Researcher: The site centres on a strand phenylalanine that offers a partner both its ring and its backbone. It belongs to our target, a TlpA family protein disulfide reductase from Micrococcales.

The target is: MTTDHPGKVVVVNVWASWCGPCRKEAPDLAAASRDTAKTARFVGLNIRDDREAAQAFTRAFKTPYPSIFDPEGKQLVKFSGQLSTTAIPTTLVIDRAGRSAARITGPVDRDTLAALITDTANGK

The starting minibinder is: GEDSTMYDSEEVDEVMDERIDAFEEYKKSGGSDEEAYRAVYRELRELAKKEDNPYSRELAEIVLALFEVRINAAARQ

Computed backbone of the complex, before any changes:
């Protein structure tokens, strides 16, 4: 394995526009994404939602990263049981080799998530 | 806001499935896993730069972000 692996840390955030705790964490996610833009890529996974409502959510919170519209959970099931349709929000932190490094259920804090991302990027 | 792009699962799967196929083809030609990863990443980044596909840049970023997750999940099956 080379020392210049092409991957970044990946953060997958499972969310829905109707989810109160998802709205609570949205500003922190946006900030953490910007704080770690050089070392991580964020992808939202929008489930059990309506497309227009989901788009209104990302406009309202100025989400700076793209989301997959996945109302039936087709993408969610491809995470080898790491993600659940009933545990939202969930944030999955994936290391640069594509392996799960952390899974957080419930709303996340900006500084805690940014630190976790940095540690994960450094192999910790 | 111009940062609130949503992509359908089908769009992601179409590009992802093509990239997984390319990865397997590189391995069949004798490439190591690492060589195949680098080739797939390079090709997708070049596709994302094409003038004719302005939206493919973000879609390519999604696919790049999740590619190793998908390959690792498939290998564990």
């Amino acid at each position: 394995m080379t020392t210049d692996h092409p991957g970044k840390v990946v953060v997958v955030n499972v969310w829905a526009s109707w989810c109160g705790p998802c709205r609570k964490e949205a500003p922190d996610l946006a900030a953490a994404s910007r704080d770690t833009a050089k070392t991580a890529r964020f992808v939202g996974l929008n489930i059990r939602d309506d497309r227009e409502a989901a788009q209104a959510f990302t406009r309202a919170f100025k989400t700076p990263y793209p989301s997959i519209f996945d109302p039936e959970g087709k993408q969610l099931v491809k995470f080898s049981g790491q993600l659940s349709t009933t545990a939202i929000p969930t944030t999955l932190v994936i290391d640069r080799a594509g392996r799960s490094a952390a899974r957080i259920t419930g709303p996340v804090d900006r500084d805690t998530l940014a630190a976790l991302i940095t540690d994960t990027a450094n192999g910790k | 806001g111009e940062d609130s792009t949503m992509y359908d699962s089908e769009e992601v799967d179409e590009v992802m499935d093509e990239r997984i196929d390319a990865f397997e083809e590189y391995k069949k030609s004798g490439g190591s896993d690492e060589e195949a990863y680098r080739a797939v990443y390079r090709e997708l980044r070049e596709l994302a730069k094409k003038e004719d596909n302005p939206y493919s840049r973000e879609l390519a970023e999604i696919v790049l972000a999740l590619f190793e997750v998908r390959i690792n999940a498939a290998a564990r099956q």

Modeller: All structures and outcomes here are computed, with no experimental confirmation. That phenylalanine is target F69. The binder's short strand pairs with target S67 and F69, while its third helix covers target V10, V43, I68 and F79.

Researcher: Binder D3 has no steady target contact, and E34, in the second helix, grazes target H5 and P6. Rate D3→W/E34→F as positive, negative or null for predicted affinity.

Modeller: Null, most likely. W3 finds no lasting partner and F34 only brushes target D4, so neither ring appears to be buried. The starting design stays.

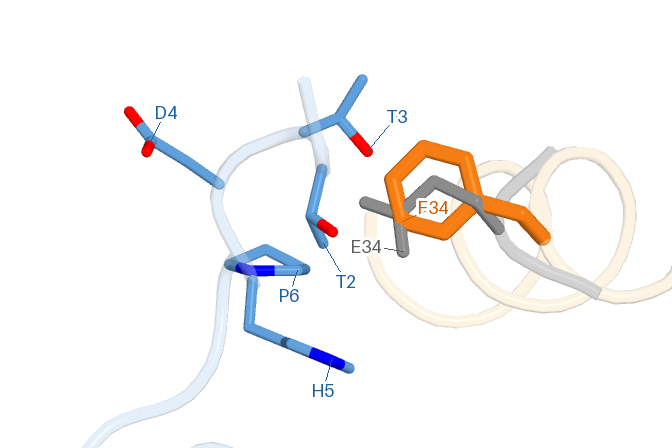
E34→F near target D4, H5 and P6, with the old side chain gray, the new one orange and target residues blue. Throughout, dashed lines are the polar contacts of just the one model drawn; a bond that most other predictions lack is treated as absent in the text.

Researcher: Binder E68, in the third helix, rests against target A97. Weaker or stronger: the binder with E34→D/E68→A?

Modeller: Stronger, by prediction. D34 has no steady contact, and A68 just skims the target's R96–G98 loop. Removing a charge beside A97 may help, but the two effects can't be separated. This mutant becomes the best design so far.

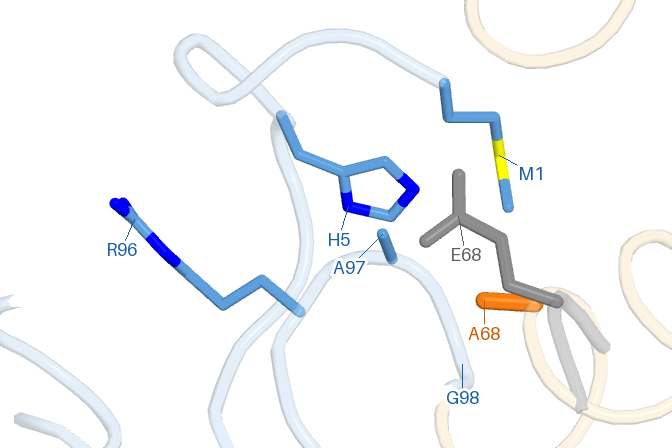
E68→A beside target R96, A97 and G98.

Researcher: On the binder's strand, M6 lies against target N46, Q55, S67 and F69, while A68 hardly reaches its loop. Is M6→L/A68→I bad news for binding?

Modeller: No, neither good nor bad in the prediction. L6 trades target S67 for A54, and I68 meets target A97 and G98. Aliphatic substitutes seem tolerated without adding anything, and neither is kept.

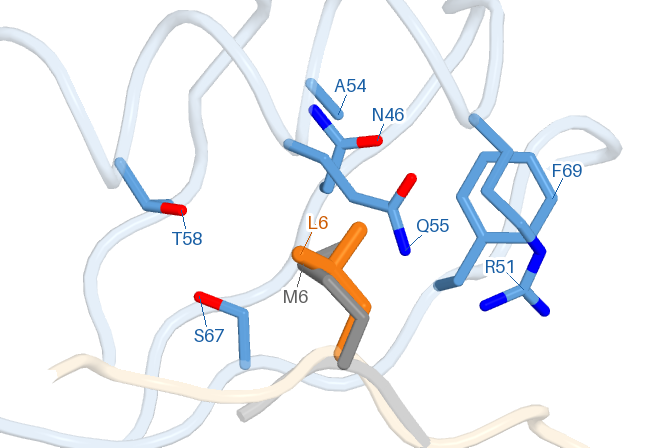
M6→L among target N46, A54, Q55 and F69.

Researcher: Next is M6→Y/R38→S. Binder M6 sits by target F69, while R38 hydrogen-bonds and pairs its charge with target D4 and leans on P6. Claim: this mutant and the best design so far bind about equally. True or false?

Modeller: False; the mutant is predicted to bind worse. Y6 hydrogen-bonds to target A54 and T58 but leaves N46 and F69. S38 loses target D4 and scarcely reaches P6. Either loss could explain it, and both mutations are dropped.

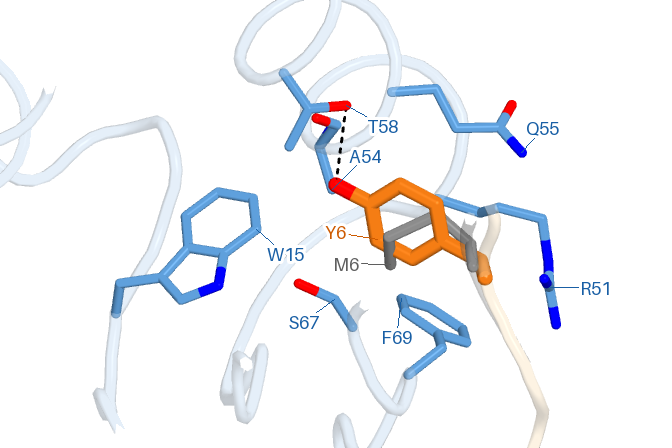
M6→Y among target W15, A54, Q55 and T58.

Researcher: Binder L64 has no steady contact, and N72, just past the third helix, grazes target A97, G98 and R99. Tell me whether L64→D/N72→D affects binding.

Modeller: It doesn't appear to in the model. D64 stays off the target, and D72 forms no salt bridge with target R99. Both positions seem peripheral, so the design is unchanged.

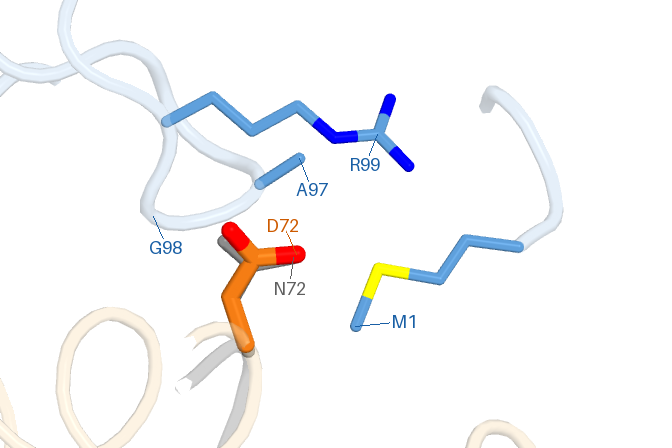
N72→D near target A97, G98 and R99.

Researcher: In the third helix, binder L66 contacts target F79, and R70 lies against the similarly charged target K78. Is L66→T/R70→E neutral for binding?

Modeller: No, it's predicted to be detrimental, although E70 gains a salt bridge with target K78. T66 still touches target F79, but a small polar side chain may suit that ring poorly. This pair alone can't assign blame, and it is discarded.

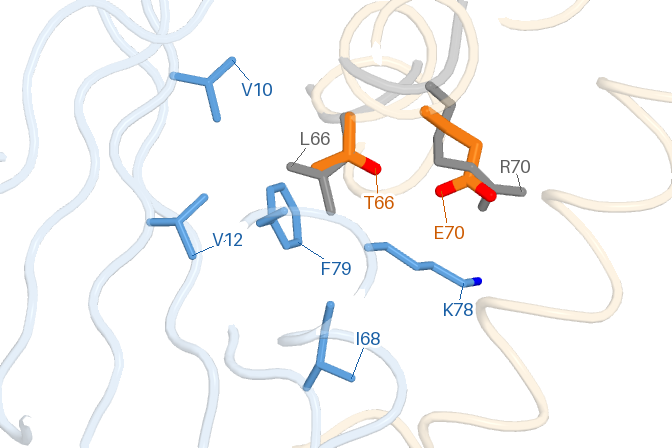
L66→T and R70→E by target F79 and K78.

Researcher: Binder R38 holds target D4 and P6, and E61 forms a salt bridge with target R41. Rate R38→W/E61→W for predicted affinity.

Modeller: Null, most likely. W38 hydrogen-bonds to target H5 and covers H5 and P6, while W61 lies against target R41. Ring packing may compensate for the lost salt bridges. Neither mutation carries forward.

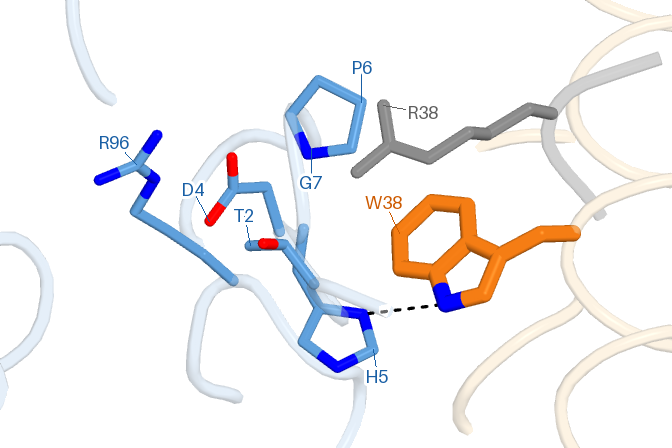
R38→W beside target D4, H5 and P6.

Researcher: Binder R70 still rests on target K78. Weaker or stronger: the binder with R70→Y alone?

Modeller: Weaker, the model says. The like-charge pairing disappears, but Y70 makes only glancing contact with target K78. Packing against that lysine may matter more than relieving repulsion. R70 stays.

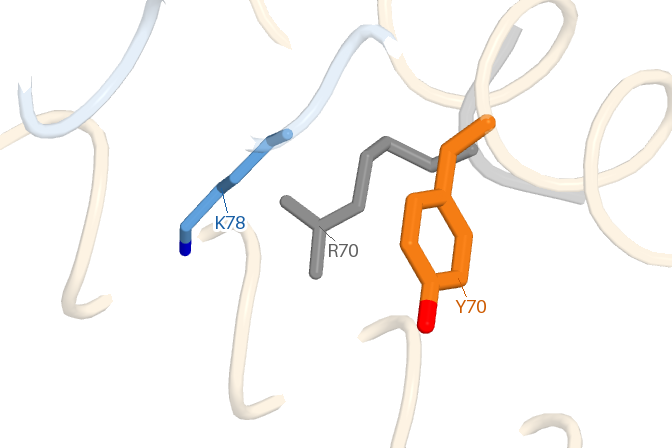
R70→Y next to target K78.

Researcher: Binder Y37 sits on target P6, and A65 nestles against target V10 and R41. Is Y37→D/A65→L bad news for binding?

Modeller: Yes, the predicted loss is large, and the binder shifts on the target. D37 has no steady contact, and L65 keeps target V10 but loses R41. Leucine may be too big for the spot, or removing the ring from the proline may be costly. Both are rejected.

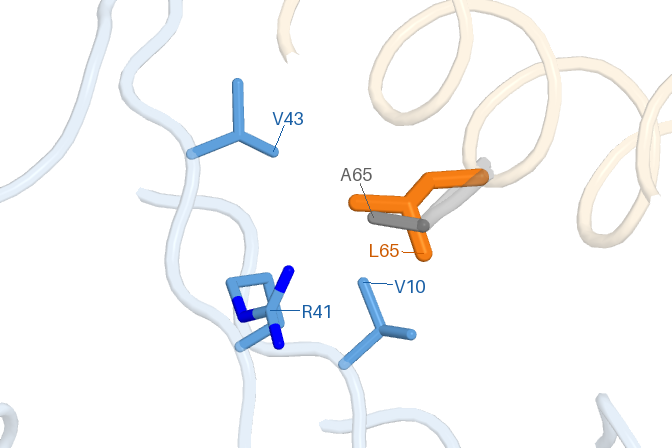
A65→L by target V10, R41 and V43.

Researcher: Binder Y7 touches target P66 and pairs its backbone with target S67 and F69. Claim: the Y7→I mutant and the best design so far bind about equally. True or false?

Modeller: False; the mutant is predicted to bind better. I7 keeps the backbone pairing and gives up target P66, while binder S9 regains a backbone hydrogen bond to target Q75. That bond also appears in weaker mutants, so a likelier reason is that beta-branched isoleucine favors the strand shape. Y7→I is carried forward.

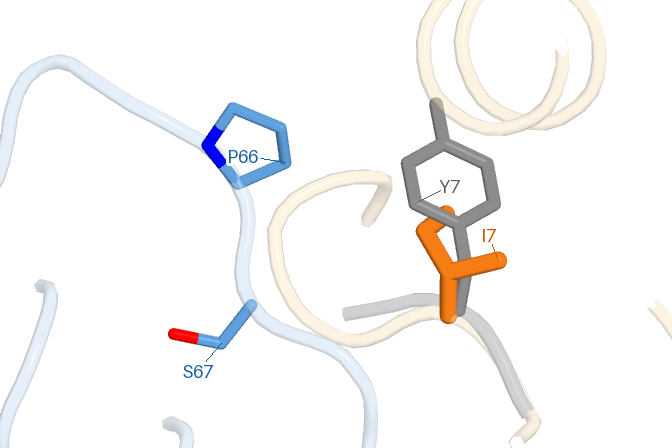
Y7→I beside target P66 and S67.

Researcher: Binder T5 hydrogen-bonds to target T58 and pairs with the S67 backbone, and D8 forms a salt bridge with target R51. Tell me whether T5→N/D8→E affects binding.

Modeller: It seems to: predicted binding weakens. N5 keeps the pairing but swaps target T58 for the T63 backbone, and E8 keeps the salt bridge. The contacts don't clearly explain the loss, though asparagine favors extended backbones less than threonine. Neither is kept.

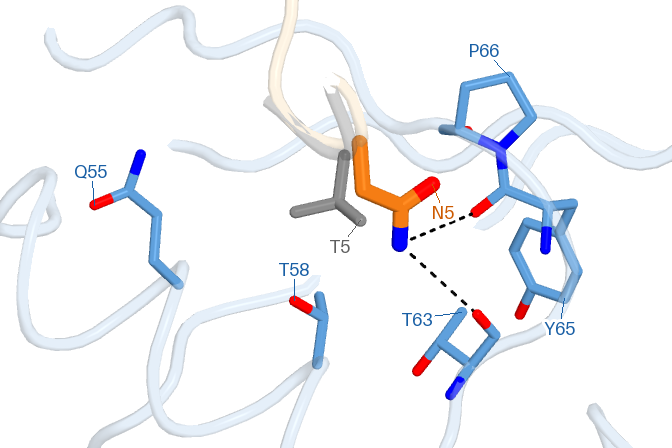
T5→N near target T58 and T63.

Researcher: Back to binder R70, lying against target K78. Is R70→E on its own neutral?

Modeller: Yes, neutral as modelled, so R70 remains. E70 keeps the packing and adds a salt bridge, perhaps too exposed to pay off. This points to L66→T as the earlier pair's problem, although the background now includes I7.

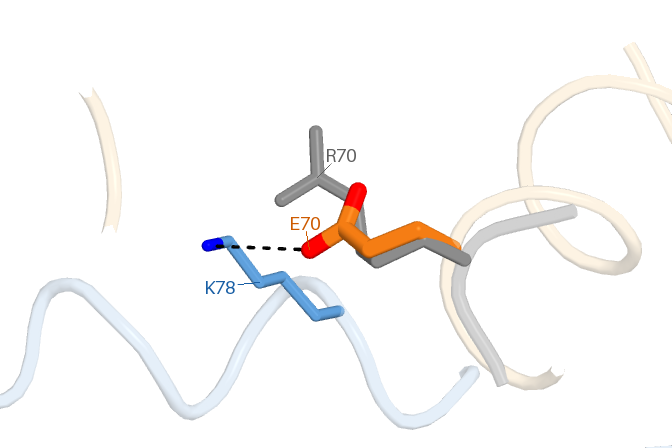
R70→E next to target K78.

Researcher: Binder E58, in the third helix, contacts target P66, and A73, in the tail, grazes target S80. Rate E58→N/A73→L for predicted affinity.

Modeller: Positive, most likely. N58 still touches target P66. L73 settles against target H5 and A97, and binder A74 now packs against A97 and hydrogen-bonds to it backbone to backbone. An anchored tail is a plausible reason, though N58 may contribute. This is now the best design so far.

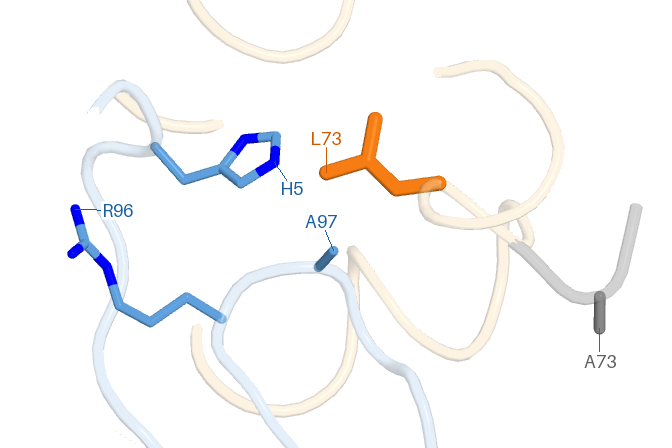
A73→L by target H5, R96 and A97, with the old binder laid onto the new pose.

Researcher: Binder L66 rests on target F79. Weaker or stronger: the binder with L66→V?

Modeller: Neither, by prediction. V66 keeps that contact, though binder A74 loses its packing on target A97. Valine is shaped like threonine, which suggests that being nonpolar matters more here than size. L66 stays.

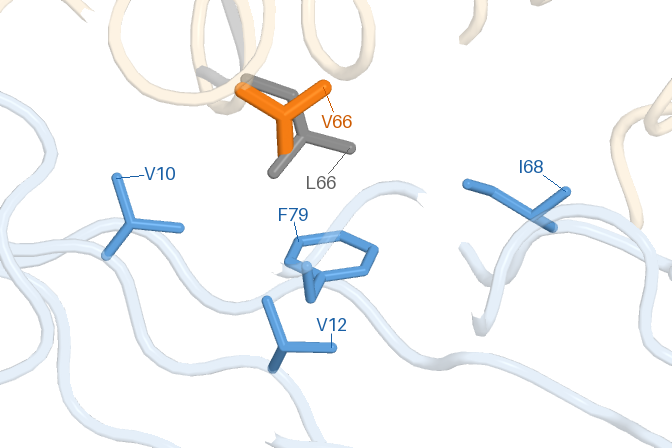
L66→V among target V10, V12, I68 and F79.

Researcher: Binder S9, starting the first helix, pairs with the target F69 backbone and hydrogen-bonds to D70 and Q75. Binder L66 is still on target F79. Is S9→N/L66→K bad news for binding?

Modeller: Yes, predicted binding falls. N9 keeps the pairing but loses the hydrogen bond to target D70. K66 touches target F79 and reaches Q75, while binder V69 and R70 lose target G98 and K78, respectively. A charge on the hydrophobic patch is a likely cost, though N9 may share the blame. Both are dropped.

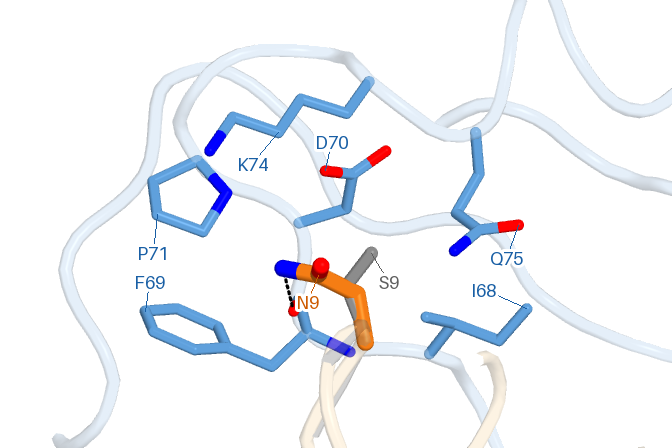
S9→N near target F69, D70 and Q75.

Researcher: Binder E2 has no steady contact, and E61 pairs with target R41. Claim: the E2→S/E61→Y mutant and the best design so far bind about equally. True or false?

Modeller: True, about equally in the model. S2 stays free, while Y61 lies against target R41 and P66 and hydrogen-bonds to the F42 backbone. As with tryptophan, a ring seems able to stand in for the salt bridge. The design stays as it is.

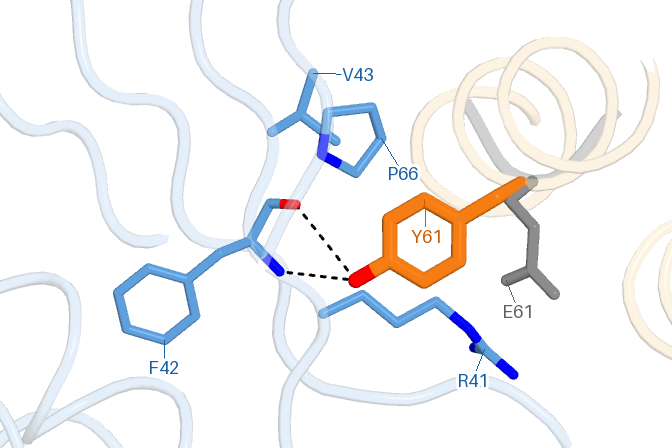
E61→Y by target R41, F42 and P66.

Researcher: Binder D8 pairs with target R51, and R70 leans on target K78. Tell me whether D8→S/R70→H affects binding.

Modeller: It doesn't appear to in the prediction, and neither is kept. S8 only brushes target R51, suggesting that salt bridge is dispensable. H70 preserves the packing on target K78, as glutamate does and tyrosine doesn't.

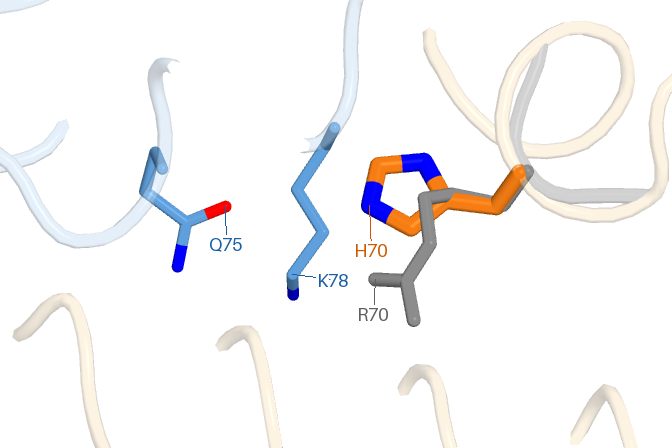
R70→H near target Q75 and K78.

Researcher: Which design is best overall?

Modeller: The one carrying Y7→I/E34→D/E58→N/E68→A/A73→L. It is predicted to bind far better than the start, with a confidently modelled interface.

Its sequence is: GEDSTMIDSEEVDEVMDERIDAFEEYKKSGGSDDEAYRAVYRELRELAKKEDNPYSRNLAEIVLALFAVRINLAARQ

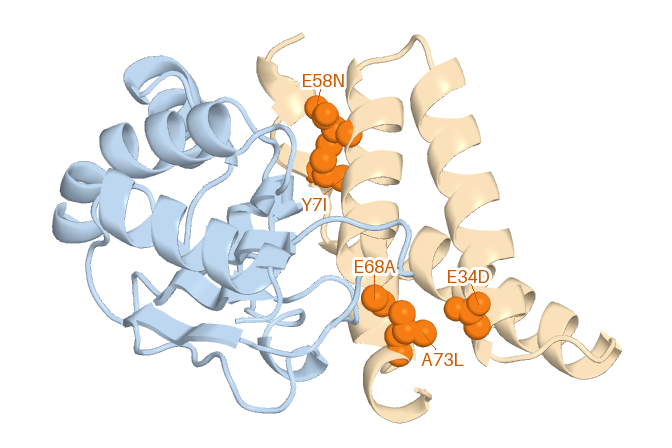
The final complex, with the target pale blue, the binder pale orange and side chains that differ from the start as orange spheres.

Researcher: So what does this target want from a binder?

Modeller: The predictions favor a short strand paired with target S67 and F69, with methionine or leucine at binder position 6, isoleucine at 7, and T5 and S9 left in place. Over the target's hydrophobic patch, they favor binder I62, a small A65, leucine or valine at 66, and V69. Binder Y37, Y41 and a large side chain at 38 cover target P6, and L73 appears to secure the tail at target A97. Position 70 seems to need contact with target K78, whatever its charge, and the salt bridges at binder 8 and 61 look replaceable.

They disfavor tyrosine at binder 70 and probably polar or charged residues at 66. Bulk at 65, aspartate at 37, tyrosine at 6 and serine at 38 are also best avoided, though each is seen only alongside another mutation.